Fitting a nanobody to a NifB-domain protein

A binder has a hard job on a surface that mixes greasy and charged side chains. Covering hydrocarbon releases water and tends to pay, while covering a charge or a backbone polar group carries a cost unless the binder supplies a partner for it. The site in this design run, on a NifB-domain protein from Eubacteriales, posed that problem across a patch of helix, strand and loop. Every structure and binding effect described here is a computed prediction, not a measurement.

The target sequence, possibly one domain of a larger protein: MKYNVAVASSDGKLVNRHFGRAEKFYIYEIADKTFSFIEERDTKAICNGGSHEESDFNSTIELLKDCQIVIVSQIGYAAEKYIGERGLVALEIPGFIDEVLEKLSKRVNLIFKGVK

The starting binder, a 126-residue nanobody: QVQLVESGGGLVQAGDSLRLSCAASGRFTIIMTRAWFRQAPGKEREFVAAIEFLFVKTYYADSVRGRFTISKDNAKNTVNLRMNSLKSEDTAIYYCAARNVYKDNGQLPKKEYAYWGQGTQVTVSS

Predicted structure:
Amino acid sequence: MKYNVAVASSDGKLVNRHFGRAEKFYIYEIADKTFSFIEERDTKAICNGGSHEESDFNSTIELLKDCQIVIVSQIGYAAEKYIGERGLVALEIPGFIDEVLEKLSKRVNLIFKGVK
Amino acid sequence: QVQLVESGGGLVQAGDSLRLSCAASGRFTIIMTRAWFRQAPGKEREFVAAIEFLFVKTYYADSVRGRFTISKDNAKNTVNLRMNSLKSEDTAIYYCAARNVYKDNGQLPKKEYAYWGQGTQVTVSS
Repeated sequence: MKYNVAVASSDGKLVNRHFGRAEKFYIYEIADKTFSFIEERDTKAICNGGSHEESDFNSTIELLKDCQIVIVSQIGYAAEKYIGERGLVALEIPGFIDEVLEKLSKRVNLIFKGVK
Repeated sequence: QVQLVESGGGLVQAGDSLRLSCAASGRFTIIMTRAWFRQAPGKEREFVAAIEFLFVKTYYADSVRGRFTISKDNAKNTVNLRMNSLKSEDTAIYYCAARNVYKDNGQLPKKEYAYWGQGTQVTVSS
């Protein structure tokens, strides 16, 4: 099984951004209990004129539609409901990206086990 | 949307056991934590127990630790609460709650849960 995992980060080293405030996601693939970096993706949430948090969620979801998991330092109630209804799994795990992904790569199948 | 349906409530005697179930359904939603809360008349809804799905850790309020057991049934997409040694103070409406976000701390306040069932009544007579 292969999983695409997006990490909300300002520096590519730490999981350090709130889901709703992230302007950059680092995309990783998890396969065979290991992970590898794919690319970074910027969000369109740079423009402040007339933007709503709902608008930020829509653009972020579209940006991450090929991902199954997003890792953030924090996520709020509204975003939690919104992404859950669209099948994106959020993990609130601040820390070093490499350490978080190492642990996740060993257990990612448990997240999707029993989901129908 | 996630739909949560509780079952298994009823009237029992003090000292009895009872098993509550919470079935989850909904397309495209993965639940990372399921919890039970309860609300007695005139009181705030309070945390009872939770189970998180990544590391399968369980969490209990002090008032139920050792008497209640939360578990999941992967085959049925249900979470169960086995309540042993029931007391009259366990009388309450029991609510299933869920969130689709993993956190390491499973004793989260009610505002952290995005999805709720309609509740099932448990009444313990002496």

Residues are numbered sequentially along each chain, with no antibody numbering scheme. In the starting model, the binder's CDR1 loop laid I30 and M32 against a hydrophobic patch around target V89 and I111. From CDR2, L54 and F55 met target R107. In CDR3, R99 and K103 formed salt bridges with target E80 and E92, respectively, V101 rested near target A90, and Y102 ran alongside the target strand from A90 to I93. A script chose the mutations, and each candidate was built on the running best and compared with it.

1. F55L, in CDR2, was predicted to diminish binding. The phenylalanine had rested against target R107, whereas the leucine variant could not be placed on the target with confidence. A flat aromatic face suits an arginine side chain, and leucine may have been a poor substitute, though that is only an inference. The starting design remained the running best.

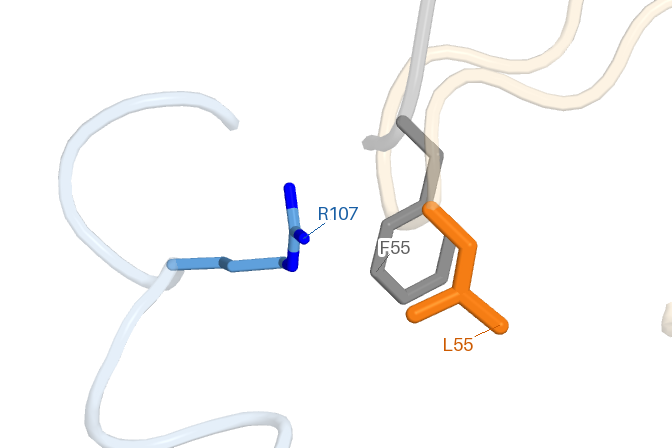
Binder mutation F55L beside target R107, with the old side chain in gray, the new one in orange and target residues in blue. In every panel, a dashed line is a polar contact in that particular model; the text follows the consensus of the predictions, so the two can differ.

2. I30P, in CDR1, came out ahead in the prediction. Proline kept the isoleucine's contacts with target V89, I111, F112 and V115, and the neighboring binder residue T29 settled against target G87. Proline offers a compact hydrocarbon ring and restricts the backbone, so it may have held the loop in a shape suited to this patch. This candidate became the running best.

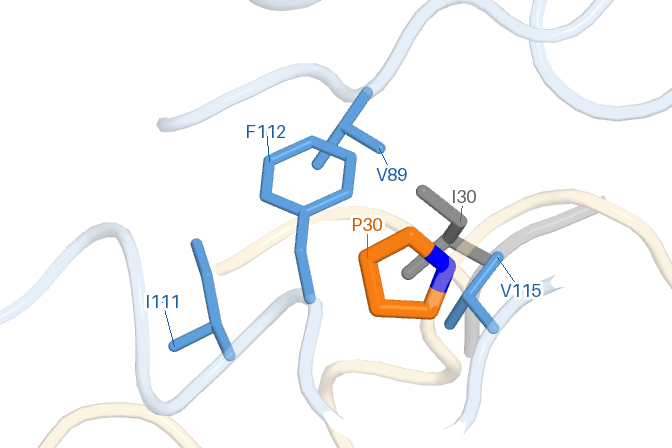
Binder mutation I30P with target V89, I111, F112 and V115.

3. F28Y, also in CDR1, underperformed in silico and was dropped. The phenylalanine had only grazed target V115 and K116, yet adding a hydroxyl left the binder without a reliable modelled position. Such marginal contacts do not explain the result.

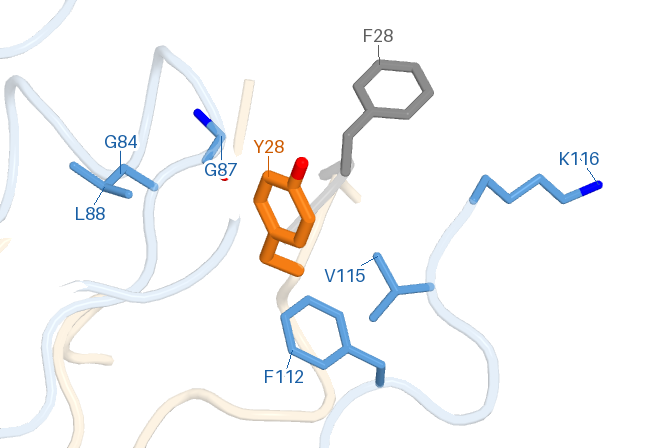
Binder mutation F28Y, laid onto the earlier design's pose, with target G84, G87, L88, F112, V115 and K116.

4. Y102R, in CDR3, was predicted to be deleterious. The tyrosine's backbone had hydrogen-bonded to the backbone of target A90 and E92, while the residue also lay against target L91 and I93. With arginine, the arrangement of the complex became uncertain. Arginine has the same backbone groups, so the likelier problem was a flexible, charged side chain replacing a ring on a hydrophobic surface. Y102 stayed.

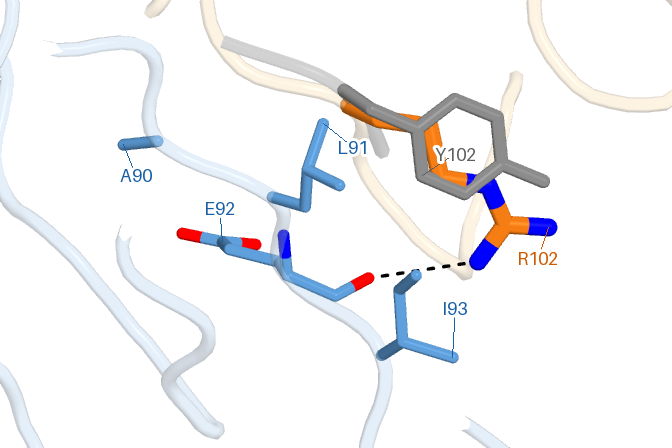
Binder mutation Y102R with target A90, L91, E92 and I93.

5. L54I, in CDR2, brought a predicted loss. Leucine had touched target I111 and made a backbone hydrogen bond to target R107. Isoleucine kept I111 and reached target L91, as did binder M32, but the hydrogen bond disappeared. Branching closer to the backbone may have shifted the loop, and the added hydrophobic contact apparently did not compensate. Leucine was retained.

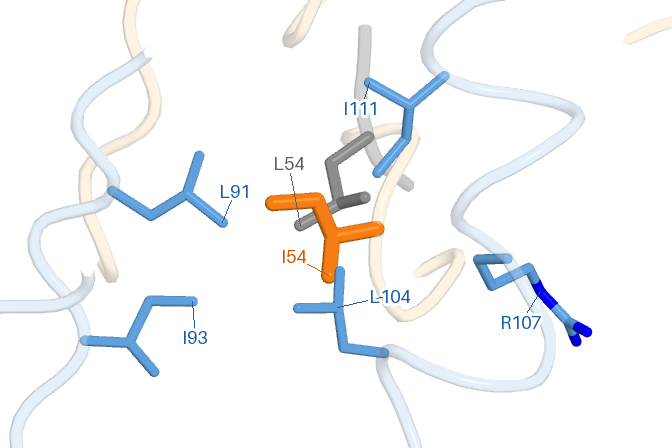
Binder mutation L54I with target L91, I93, L104, R107 and I111.

6. F53L, next door in CDR2, was predicted to be neutral. Phenylalanine had merely brushed target I111, and leucine made no consistent contact with the target, so there seemed to be little at stake here. The running best kept F53.

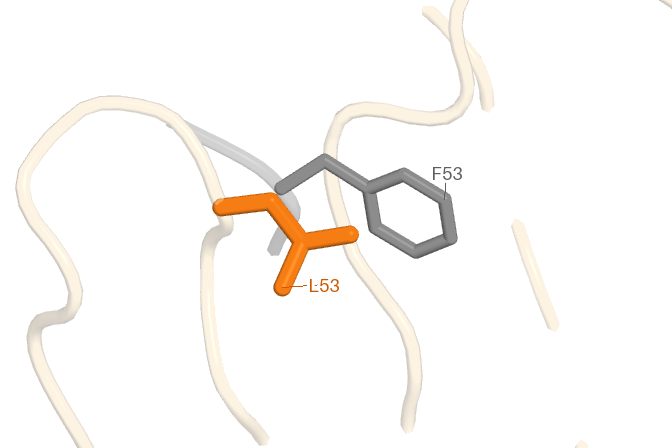
Binder mutation F53L, with no target residue close enough to be drawn.

7. V101H, in CDR3, was predicted to boost binding greatly. Valine had offered only nonpolar contact with target E80 and A90. Histidine kept those neighbors, extended to target I83 and V89, and hydrogen-bonded to the backbone of E80 and A90. Its ring can lie against hydrocarbon while presenting nitrogens to polar groups, which plausibly suited this spot between a helix and a strand. The candidate, now carrying P30 and H101, became the running best.

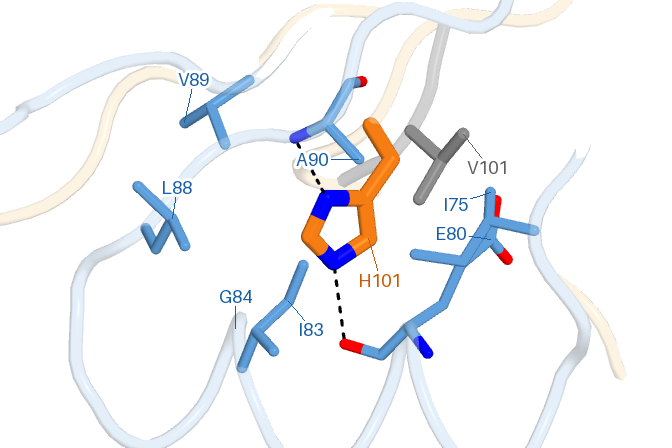
Binder mutation V101H with target I75, E80, I83, G84, L88, V89 and A90.

8. N100R, in CDR3, fell far behind in the prediction and was not kept. Asparagine had made only glancing contact with target V89, and the arginine variant gave no dependable model of the complex. A long, charged side chain might have disturbed the loop in this particular design, but the contacts did not reveal a cause.

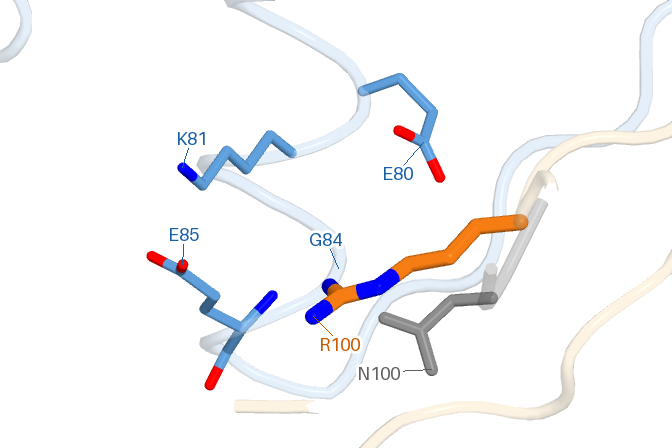
Binder mutation N100R with target E80, K81, G84 and E85.

9. P30L, in CDR1, produced a large predicted loss. Proline had nestled against target V89, I111, F112 and V115, while the leucine variant found no convincing placement. Since isoleucine had also made those contacts, hydrophobicity alone was evidently insufficient. Proline and isoleucine both constrain the backbone more than leucine does, which may have mattered. P30 stayed.

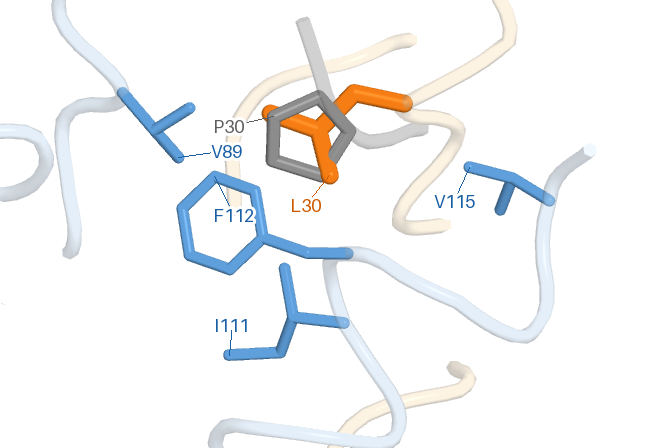
Binder mutation P30L with target V89, I111, F112 and V115.

10. E112Y, in CDR3, was predicted to be beneficial. The glutamate had sat close to target E80, putting negative charges side by side. Tyrosine removed that pairing and leaned on target Y77. Binder K111 also met Y77, binder M32 reached target L91, and binder K103 regained the salt bridge to target E92 seen in the starting model. Both relief of repulsion and new packing probably helped, though this mutation could not separate them. Y112 joined P30 and H101 in the running best.

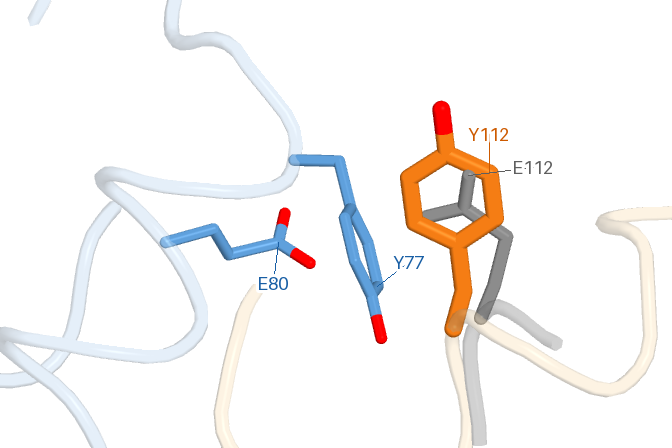
Binder mutation E112Y with target Y77 and E80.

11. N100R, now made on the design carrying Y112, was predicted to leave binding about the same. Where asparagine had skimmed target G84 and V89, arginine hydrogen-bonded to the G84 backbone and lay along G84, G87 and V89. Meanwhile, binder P30 lost contact with target I111, perhaps offsetting those additions. The contrast with candidate 8 showed how much a predicted effect can depend on the surrounding sequence. The running best kept N100.

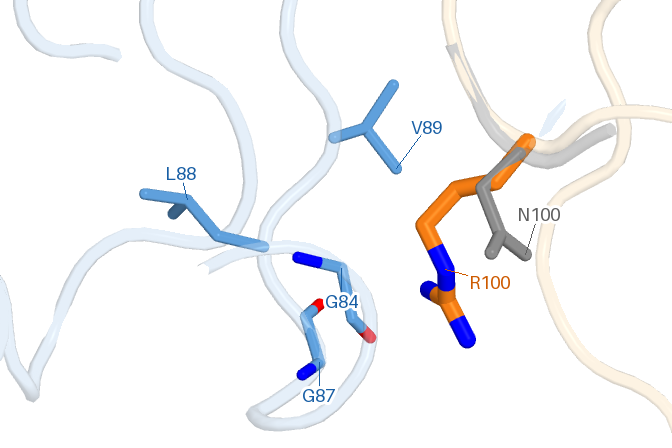
Binder mutation N100R with target G84, G87, L88 and V89.

12. H101A, in CDR3, was predicted to diminish binding sharply. Alanine still touched target E80 and A90, but it lost histidine's hydrogen bonds to their backbone and its reach to target I83 and V89. This roughly reversed what candidate 7 had added, supporting the view that the ring's bulk and polar atoms were useful together. Histidine was retained.

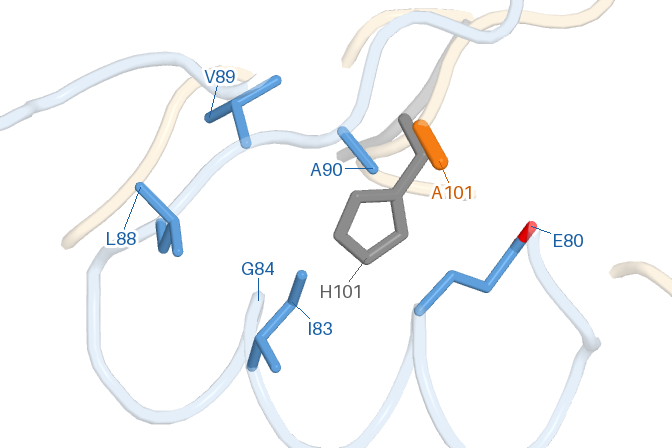
Binder mutation H101A with target E80, I83, G84, L88, V89 and A90.

13. Y102F, in CDR3, came out level in the prediction. Phenylalanine preserved the backbone pairing with target A90 and E92 and the contacts with target L91 and I93. Read alongside candidate 4, this suggested that the ring mattered and the hydroxyl was dispensable. Y102 remained in the running best.

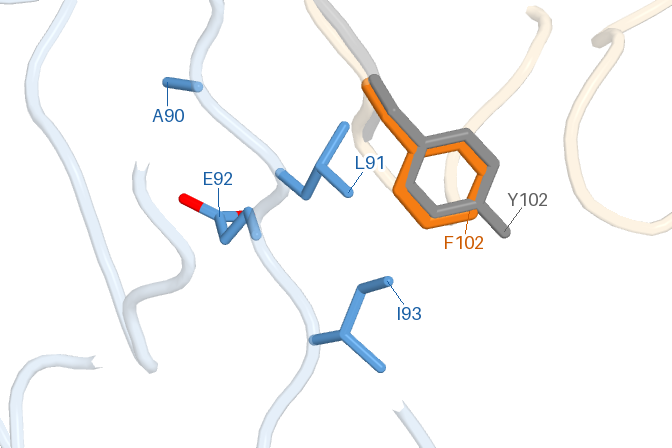
Binder mutation Y102F with target A90, L91, E92 and I93.

14. K103H, in CDR3, underperformed in silico. Lysine had lain against target E92 and formed a salt bridge with it, whereas histidine made only a hydrogen bond. Binder K111 gained a backbone hydrogen bond to target Y77, apparently too little to make up the difference. Histidine is shorter and mostly uncharged at neutral pH, so it was probably a poorer partner for the glutamate. Lysine stayed.

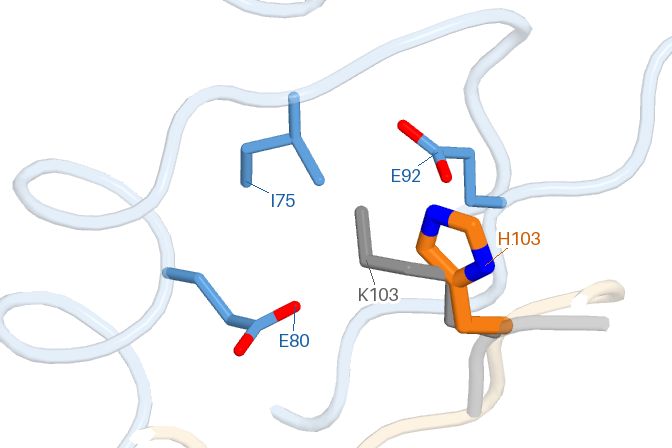
Binder mutation K103H with target I75, E80 and E92.

15. T29S, in CDR1, made no clear difference to predicted binding. By this stage threonine only lightly touched target G87 and V115, and serine kept just the faint contact with V115. The missing methyl group seemed to have contributed little. T29 was left in place.

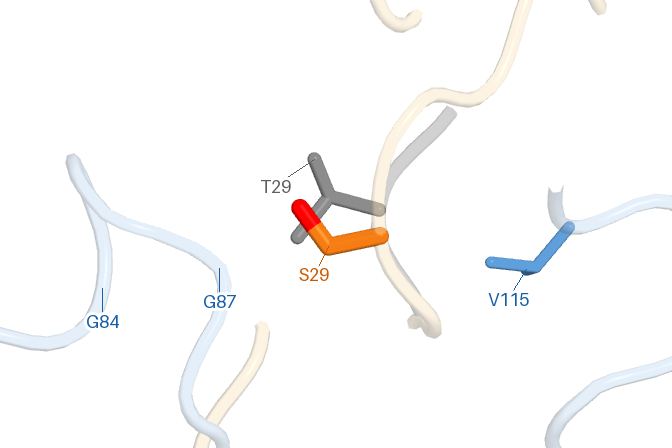
Binder mutation T29S with target G84, G87 and V115.

16. F28W, in CDR1, was predicted to be neutral. Tryptophan replaced phenylalanine's slight contact with target V115 and K116 with fuller contact along target K113, G114 and K116. That stretch ends the target chain and may be too mobile to reward extra packing. Tolerance of a larger ring also argued against size alone as the trouble with tyrosine in candidate 3. The running best kept F28.

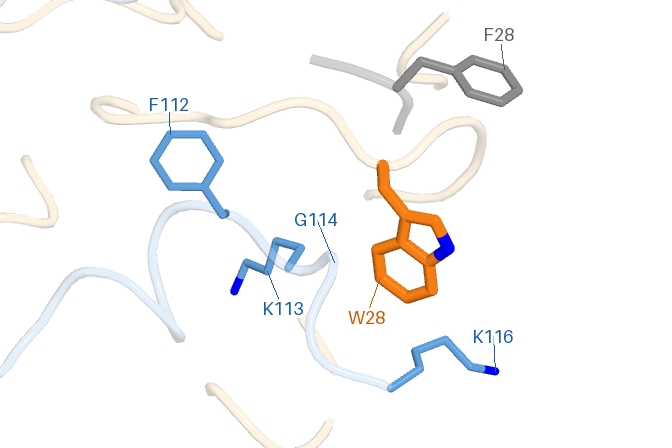
Binder mutation F28W with target F112, K113, G114 and K116.

17. H101Y, in CDR3, came out far behind in the prediction. Histidine had fitted among target E80, I83, V89 and A90 with hydrogen bonds to the target backbone, but the tyrosine variant could not be positioned reliably. Tyrosine is longer and lacks the ring nitrogens, so it probably could reproduce neither the fit nor the bonding. H101 stayed.

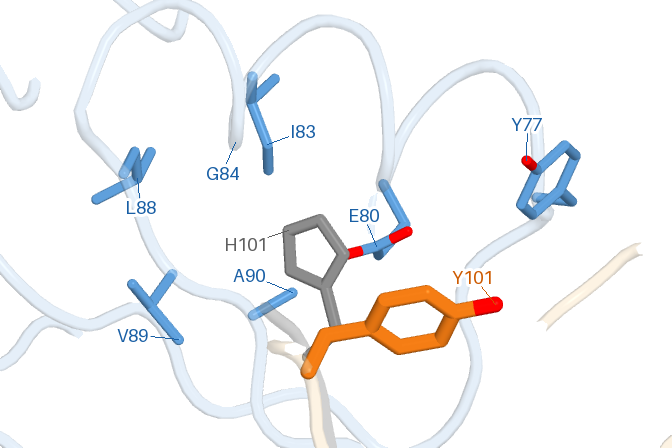
Binder mutation H101Y with target Y77, E80, I83, G84, L88, V89 and A90.

The best design overall was candidate 10, which carried I30P, V101H and E112Y. It far outperformed the starting nanobody in silico, and its interface was modelled with confidence.

Its sequence: QVQLVESGGGLVQAGDSLRLSCAASGRFTPIMTRAWFRQAPGKEREFVAAIEFLFVKTYYADSVRGRFTISKDNAKNTVNLRMNSLKSEDTAIYYCAARNHYKDNGQLPKKYYAYWGQGTQVTVSS

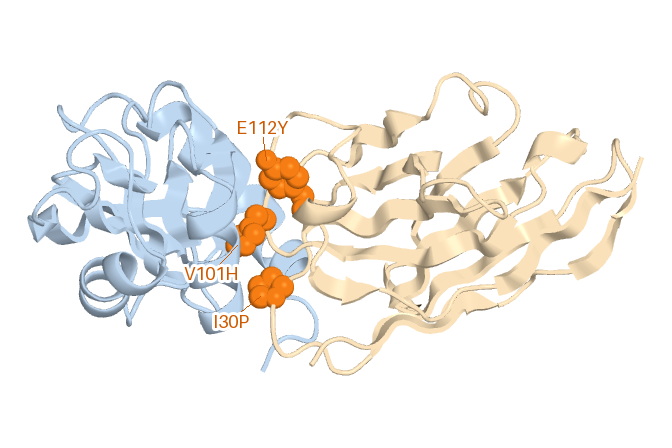
The whole final complex, with the target in pale blue, the binder in pale orange and the side chains that differ from the start as orange spheres.

For this target, the predictions favor a binder anchored by CDR3. They prefer histidine at binder position 101, where it can both fill the space by target I83 and V89 and hydrogen-bond to the backbone of E80 and A90. Position 102 suits tyrosine or phenylalanine, covering target L91 and I93 while its backbone pairs with the strand. Lysine at 103 complements target E92, and tyrosine at 112 meets target Y77. Binder R99 also paired with target E80, although no mutation tested its importance.

In the other loops, the predictions favor proline at binder position 30, beside M32 on the target's hydrophobic patch. They also prefer leucine at 54, with its backbone bond to target R107, and phenylalanine at 55, which ended up against the target's K103.

The predictions argue against an acidic residue at 112 near target E80, a small aliphatic residue or tyrosine at 101, arginine at 102, histidine at 103, leucine at 30 and tyrosine at 28. The mutations tried at the peripheral binder positions 28, 29, 53 and 100 brought no predicted gain, even when they added contacts.